The surface this binder covers is a patch of strand and loop, where a glutamate, a tryptophan, a proline and a histidine offer a mix of charge and rings to pack against. It belongs to an HPF/RaiA family ribosome-associated protein from Actinomycetes, and the binder is a 121-residue nanobody. All structures and binding effects described here are computed predictions, and none is an experimental finding.

Target sequence: MTALTEPTELSTPFTADDIALGGGYTQADRPLLADTLRQVTNRLARLSAPVEAEVSIKDRGSADTKTTLEVWVHGLPRMVATSSLADERAALNEVSAALVAQLNEASERREPMNNRQRRDTIRTS

Starting nanobody: QVQLVESGGGLVQAGGSLRLSCAASGFTIGGALVAWYRQAPGKEREWVAAINRLLGTTRYADSVKGRFTISRDNAKNTVYLQMNSLKPEDTAVYYCNVMDPEGPPYSKDYWGQGTQVTVSA

Predicted structure:
Amino acid sequence: MTALTEPTELSTPFTADDIALGGGYTQADRPLLADTLRQVTNRLARLSAPVEAEVSIKDRGSADTKTTLEVWVHGLPRMVATSSLADERAALNEVSAALVAQLNEASERREPMNNRQRRDTIRTS
Amino acid sequence: QVQLVESGGGLVQAGGSLRLSCAASGFTIGGALVAWYRQAPGKEREWVAAINRLLGTTRYADSVKGRFTISRDNAKNTVYLQMNSLKPEDTAVYYCNVMDPEGPPYSKDYWGQGTQVTVSA
């Protein structure tokens, strides 16, 4: 009996599994990362553009620990959030919230929904 | 210097298949964010499929999930879009897009000229 081969998983919404693990993290950390990065993950899942993300931690377990979350969204500059909090869950929550704030700010700048500004520019071209 | 050339478009009946290619020159696609977009007449360009450069995983728009497959061949510096079970609403010009992960967005955001896909009922 041949084992069933799962088809290639085709995911539309961005999930925590789409966050690449940079230095300091391993696959064993996936449950921690899924839990603590939920806010940024949910926010990225709402985008209609290609997204990549990477999370890393330097000097893990020391007073000098530094947690970094990087996000690339098509059409936007690279976004980076860092935390120097020694509590790893607190640090991950902090970078998640900071990235969400950056995404919200960038979205507001990209959608000039003041109805008089963008439509006039497009029409005269 | 940097060029992206899409090919493989054409006319196909609903339910049919096409494979699009995007050949890159002037840079290496393995280090870039790679995606397919499409634009139907009178509509805005929309994202269709992407490969995560860090993980190698793929993501798709809901409208094409289960029907389209993005892939790449780094040795040929080429990206593919396999389109199965095509529907008339898939009619569009298809563009490949690459973005430099280290550069400013629009100055490093490269587009091909597009390839027309027309799906008849």

Numbering runs sequentially along each chain and follows no antibody scheme. Target residues are always marked as such; all others are the binder's. Initially, CDR2 meets target Asp18, Ala20 and Glu52, the framework covers target Pro50 and His74, and CDR3 lies along target Trp72 to Pro77. Each round mutates the incumbent, the best design so far.

## Round 1: Positions 52, 59 and 106

Which direction does affinity move with p.Asn52Gln, p.Arg59Glu and p.Tyr106Phe?

Prediction: Sharply downward. In the incumbent, Asn52 rests against target Glu52, Arg59 hydrogen-bonds to the backbone of target Thr12, and Tyr106 lies on target Gly75. The variant cannot be placed reliably. Reversing a positive charge near an acidic surface may hurt, but the three mutations cannot be separated.

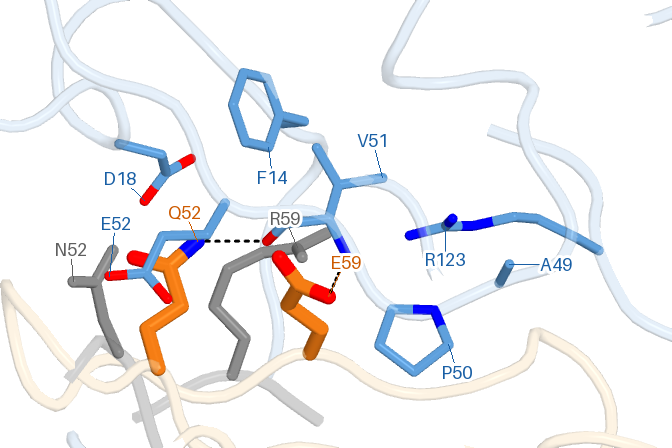
The sites of p.Arg59Glu and p.Asn52Gln, with old side chains gray, new ones orange, and target residues including Phe14, Pro50 and Glu52 blue. Each close-up shows one of several predicted models, with close polar atoms joined by dashes; some don't hold up in repeat predictions, and the text doesn't count them.

## Round 2: Positions 55, 101 and 102

Does a variant with p.Leu55Gly, p.Pro101Leu and p.Glu102Ser hold onto the target as well as before?

Prediction: No, it holds on less well. Gly55 gives up leucine's packing on target Asp18 and Ala20, and Ser102 loses a faint touch on target Arg78. The binder shifts, and Leu101 packs against target Glu52 and Trp72 without proline's backbone hydrogen bond to the latter. Arg53 gains a salt bridge to target Glu54, apparently too little compensation.

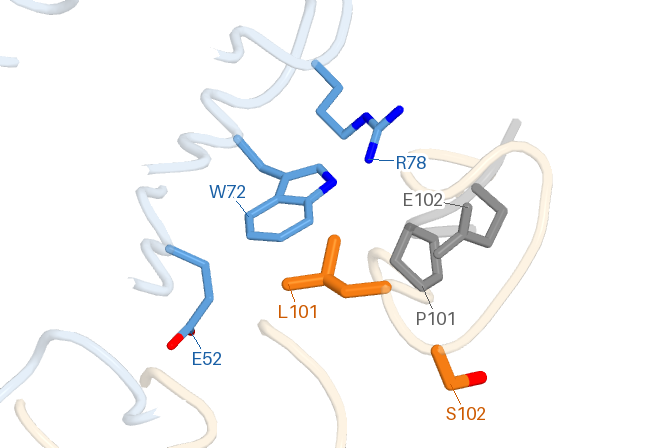
The sites of p.Pro101Leu and p.Glu102Ser, with target Glu52, Trp72 and Arg78.

## Round 3: Positions 53, 55 and 101

Say we put p.Arg53His, p.Leu55Val and p.Pro101Val into the binder. Gain, loss, or no real change in binding?

Prediction: A large loss. The pose shifts, though both valines keep their predecessors' contacts. His53 still hydrogen-bonds to target Glu52 but, being shorter and mostly uncharged, does not reproduce arginine's salt bridge. That is a likely cost.

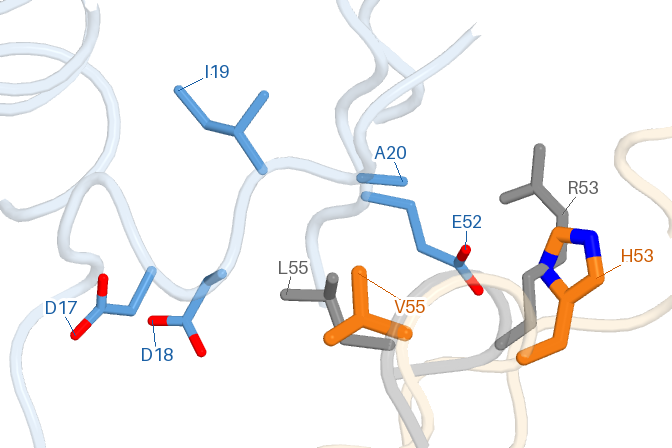
The sites of p.Leu55Val and p.Arg53His, with target Asp18, Ala20 and Glu52 and the old binder laid onto the new pose.

## Round 4: Positions 31, 102 and 105

Should we expect p.Gly31Glu, p.Glu102Ser and p.Pro105Gly to leave binding intact, or change it?

Prediction: Change it, for the worse. Pro105 sits against target Leu76 and Pro77, whereas glycine only grazes target Pro77 and Arg78. Neither Glu31 nor Ser102 makes a lasting contact. Lost packing or a looser loop may be responsible.

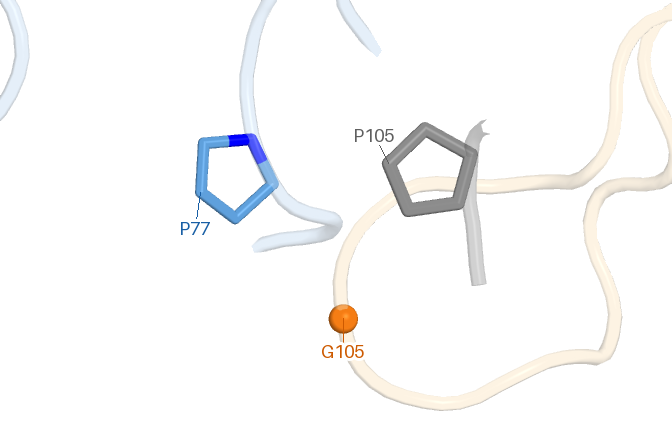
The site of p.Pro105Gly, with target Pro77 and the old binder laid onto the new pose.

## Round 5: Positions 52, 55 and 105

Is there any binding benefit from p.Asn52Val, p.Leu55Arg and p.Pro105Gly?

Prediction: None; together they are a severe liability. The original residues touch target Glu52, Asp18, Ala20, Leu76 and Pro77, so three parts of the interface change at once. With no dependable pose for the variant, the cause stays open.

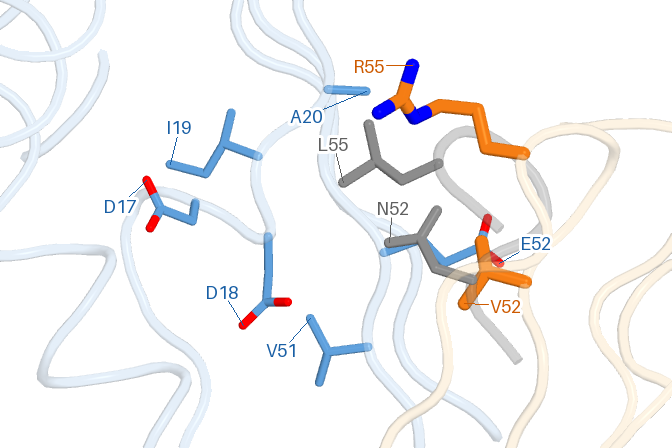
The sites of p.Leu55Arg and p.Asn52Val, laid onto the earlier pose, with target Asp18, Ala20 and Glu52.

## Round 6: Positions 51, 105 and 106

What do p.Ile51Val, p.Pro105Ile and p.Tyr106Arg do to affinity?

Prediction: They leave it about where it is, and the incumbent stays. Position 51 brushes target Glu52 either way. Ile105 and Arg106 let go of target Gly75, Leu76 and Pro77 at little apparent cost, so lost packing alone is a doubtful explanation for round 4.

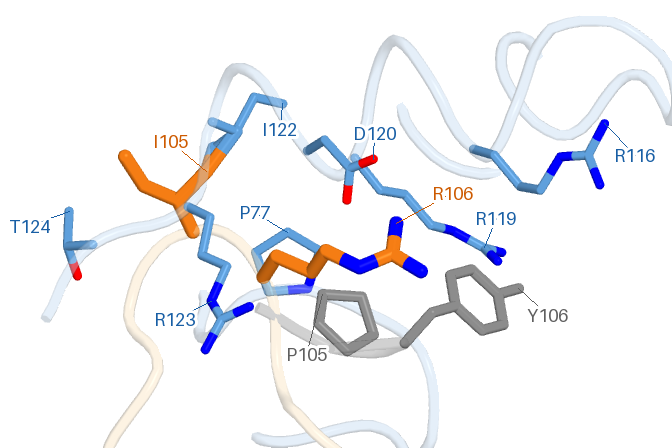
The sites of p.Pro105Ile and p.Tyr106Arg, with target Pro77, Asp120 and Arg123 and the old binder laid onto the new pose.

## Round 7: Positions 51, 53 and 55

Which way does affinity go with p.Ile51Val, p.Arg53Gln and p.Leu55Phe?

Prediction: Steeply downward. No trustworthy pose emerges. Val51 is tolerated in round 6, which points toward the other two mutations. Glutamine cannot form Arg53's salt bridge with target Glu52, and phenylalanine may fit poorly where leucine meets target Asp18 and Ala20.

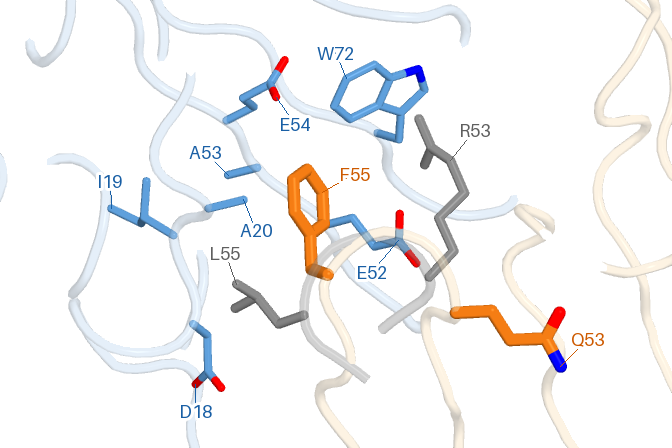
The sites of p.Leu55Phe and p.Arg53Gln, laid onto the earlier pose, with target Asp18, Ala20 and Glu52.

## Round 8: Positions 33, 52 and 106

With p.Leu33Lys, p.Asn52Asp and p.Tyr106Trp, does the binder hold on as well as before?

Prediction: No, far less well. The complex is too uncertain to read new contacts from. Lysine puts a charge where Leu33 lies against target Glu52 and Trp72, aspartate may repel that glutamate, and tryptophan adds bulk by target Gly75. Any could contribute.

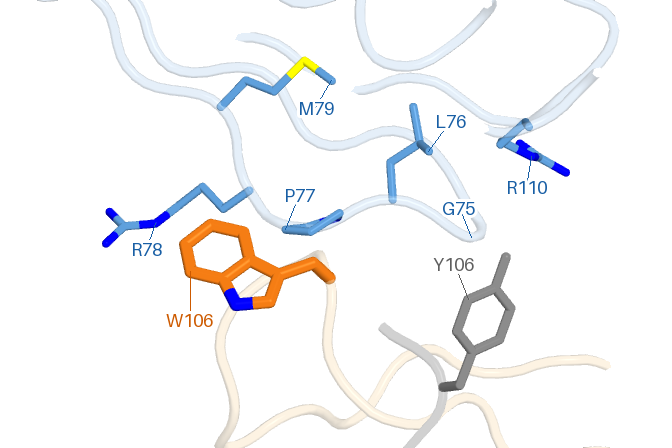
The site of p.Tyr106Trp, laid onto the earlier pose, with target Gly75, Leu76 and Pro77.

## Round 9: Positions 52, 54 and 101

Suppose we introduce p.Asn52Thr, p.Leu54Lys and p.Pro101Leu. Gain, loss, or no real change?

Prediction: Gain, and all three enter the new incumbent. Thr52 stays against target Glu52. Lys54 keeps the contact with target Ala20 and adds a backbone hydrogen bond to target Glu52, and its charge plausibly suits this acidic strand. Leu101 packs against target Glu52 and Trp72 but loses the backbone bond to the latter.

As the pose shifts, Leu33 moves onto target Pro50 and Val51, and Arg53 gains a salt bridge to target Glu54. Round 2 shares Leu101 and these gains yet loses, so they are not sufficient alone.

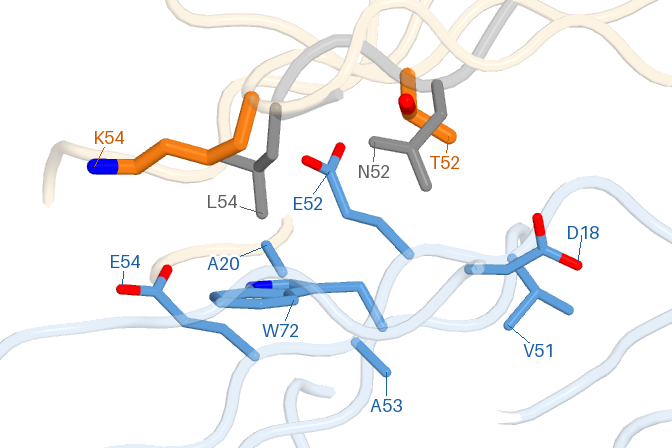
The sites of p.Leu54Lys and p.Asn52Thr, with target Ala20, Glu52 and Glu54.

## Round 10: Positions 57, 105 and 109

Should p.Thr57Ser, p.Pro105Gly and p.Asp109Glu leave binding intact, or change it?

Prediction: Change it, for the worse. Ser57 turns a light touch on target Asp18 into a hydrogen bond, and Glu109 keeps aspartate's contacts with target His74. Position 105 has no stable contact before or after, but neighbouring Tyr106 loses a backbone hydrogen bond to target Trp72, perhaps because glycine loosens the loop.

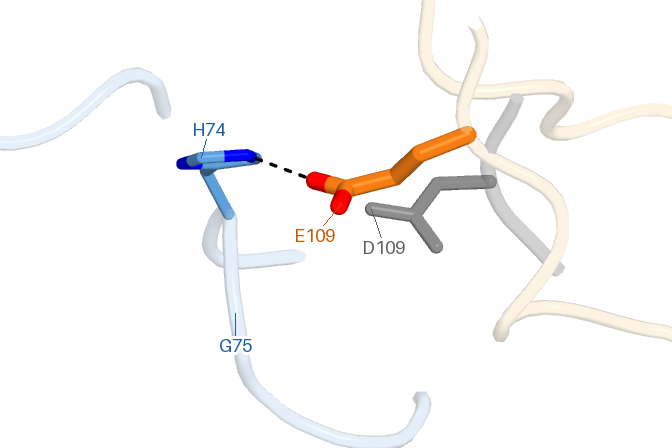
The site of p.Asp109Glu, with target His74 and Gly75.

## Round 11: Positions 32, 57 and 109

Any binding benefit from p.Ala32Met, p.Thr57Ser and p.Asp109Glu?

Prediction: Yes, a benefit, and this variant becomes the incumbent. Ser57 again hydrogen-bonds to target Asp18, and Glu109 to target His74. Arg59 gains packing on target Phe14, while Arg53 regains packing on target Glu52 and loses its bridge to target Glu54.

The only differences from round 10 are gaining Met32 and keeping Pro105. Position 32 makes no persistent target contact before or after, so any effect it has is presumably indirect.

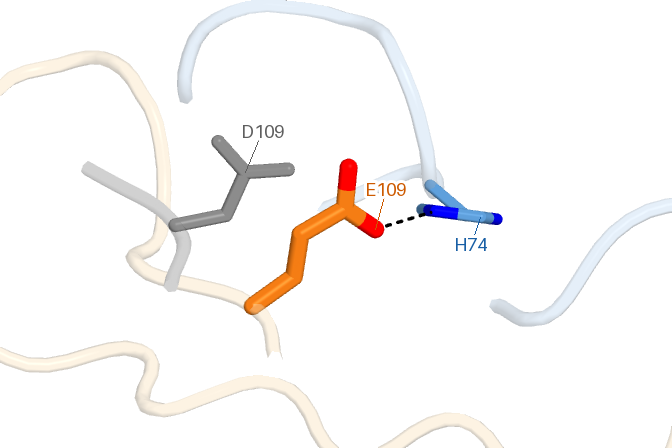
The site of p.Asp109Glu, with target His74.

## Round 12: Positions 50, 57 and 59

What happens to affinity with p.Ala50Pro, p.Ser57Gly and p.Arg59Gly?

Prediction: It drops a long way. The variant finds no convincing placement. The glycines remove Ser57's hydroxyl, which bonds to target Asp18, and Arg59's side chain, which reaches target Phe14 and the backbone of target Leu47 and Ala49. Proline may also distort the strand where the binder's Ala50 meets the target's Pro50.

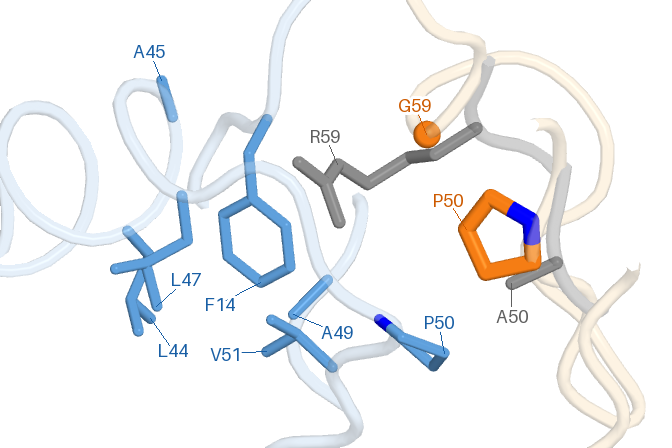
The sites of p.Arg59Gly and p.Ala50Pro, laid onto the earlier pose, with target Phe14, Leu47, Ala49 and Pro50.

## Round 13: Positions 107 and 109

Where does affinity move with p.Ser107Pro and p.Glu109Asp?

Prediction: Essentially nowhere, and the incumbent stays. Either acid at 109 hydrogen-bonds to target His74, suggesting that length matters little there. Position 107 merely trades a glancing contact with target Trp72 for similar ones with target Leu76 and Arg78.

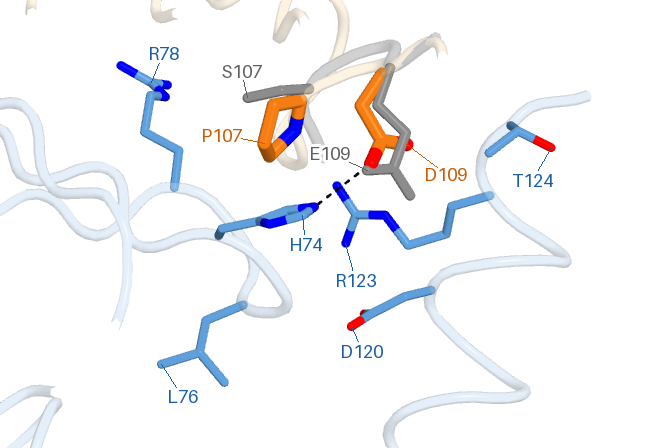
The sites of p.Glu109Asp and p.Ser107Pro, with target His74, Leu76 and Arg78 and the old binder laid onto the new pose.

## Round 14: Positions 105 and 107

Does a variant carrying p.Pro105Gly and p.Ser107Pro hold on as well as the incumbent?

Prediction: Yes, and even better, so both are carried forward. Gly105 preserves the backbone-to-backbone hydrogen bond that Pro105 by now makes with target Arg78. Pro107 only skims target Trp72 and Leu76, while Tyr106 gains packing on target Gly75.

Gly105 appears in three earlier losses and Pro107 in a neutral round, so context seems to matter. Relocating the rigid proline may let the loop settle more favorably.

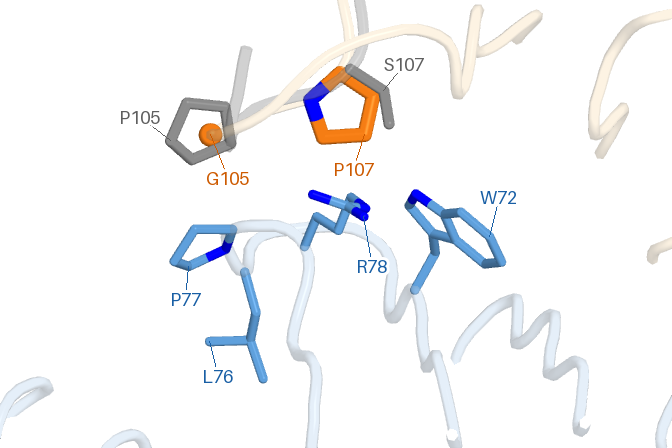
The sites of p.Pro105Gly and p.Ser107Pro, with target Trp72, Leu76, Pro77 and Arg78.

## Round 15: Positions 35, 53 and 105

Say we make p.Ala35Lys, p.Arg53Ser and p.Gly105Arg. Gain, loss, or no real change?

Prediction: A heavy loss. With no reliable pose, we can reason only from the old contacts. Lysine may crowd target Pro50 where alanine fits, serine cannot form a salt bridge with target Glu52, and Arg105 brings a like charge toward target Arg78.

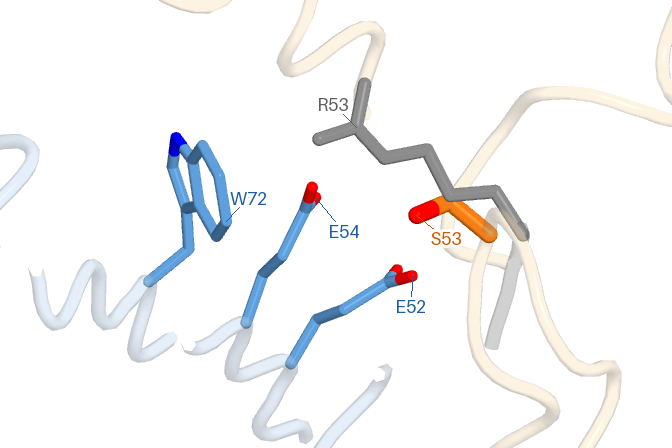
The site of p.Arg53Ser, laid onto the earlier pose, with target Glu52, Glu54 and Trp72.

## Round 16: Positions 54, 99 and 106

What do p.Lys54His, p.Met99Phe and p.Tyr106Gln do to affinity?

Prediction: They reduce it greatly. His54 still touches target Ala20 but loses lysine's packing on target Glu54 and backbone bond to target Glu52. Gln106 keeps target Pro77 while releasing target Gly75 and Leu76. Phe99 adds contact with target Trp72, but the binder shifts, and the backbone bonds from Leu101 to target Trp72 and Gly105 to target Arg78 disappear. New contacts elsewhere apparently cannot compensate.

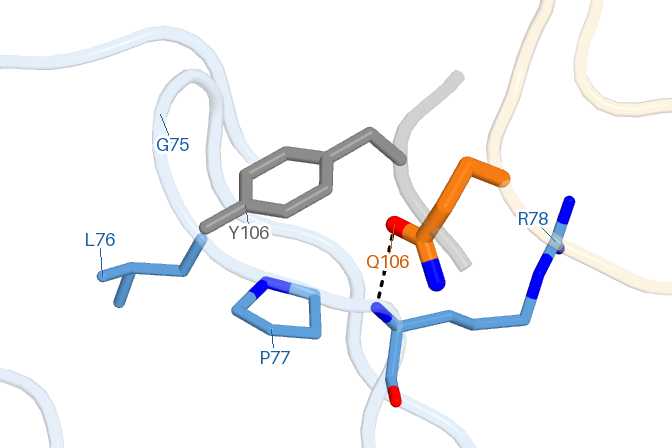
The site of p.Tyr106Gln, with target Gly75, Leu76, Pro77 and Arg78.

## What this target wants

The best design is the round 14 variant, predicted to bind far better than the start. It carries p.Ala32Met, p.Asn52Thr, p.Leu54Lys, p.Thr57Ser, p.Pro101Leu, p.Pro105Gly, p.Ser107Pro and p.Asp109Glu, and its interface is modelled with confidence.

Final sequence: QVQLVESGGGLVQAGGSLRLSCAASGFTIGGMLVAWYRQAPGKEREWVAAITRKLGSTRYADSVKGRFTISRDNAKNTVYLQMNSLKPEDTAVYYCNVMDLEGPGYPKEYWGQGTQVTVSA

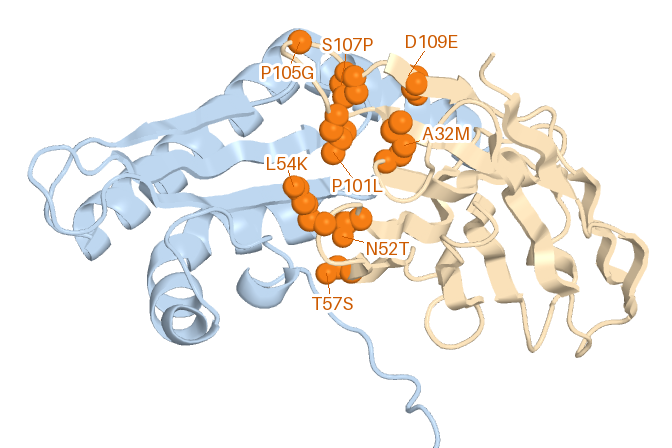
The whole final complex, with the target pale blue, the binder pale orange, and side chains that differ from the start as orange spheres.

The predictions favor long, positive side chains at 53 and 54 facing target Glu52 and Glu54, flanked by a small, neutral Thr52 and by Leu55 on target Asp18 to Ala20. Arg59 reaches target Phe14 and nearby backbone. Around target Pro50, they favor small Ala35 and Ala50 among the hydrophobic and aromatic Leu33, Tyr37, Trp47 and Met99. Target His74 takes hydrogen bonds from Tyr37 and an acid at 109, with packing from Trp111. In CDR3, Leu101 covers target Trp72, and Tyr106, between glycine and proline, lies along target Gly75 to Pro77.

The predictions disfavor every variant that replaces Arg53, Leu55 or Arg59, as well as those placing lysine at 33 or 35 or proline at 50. Because the mutations always arrive in groups, these preferences are inferences from combinations.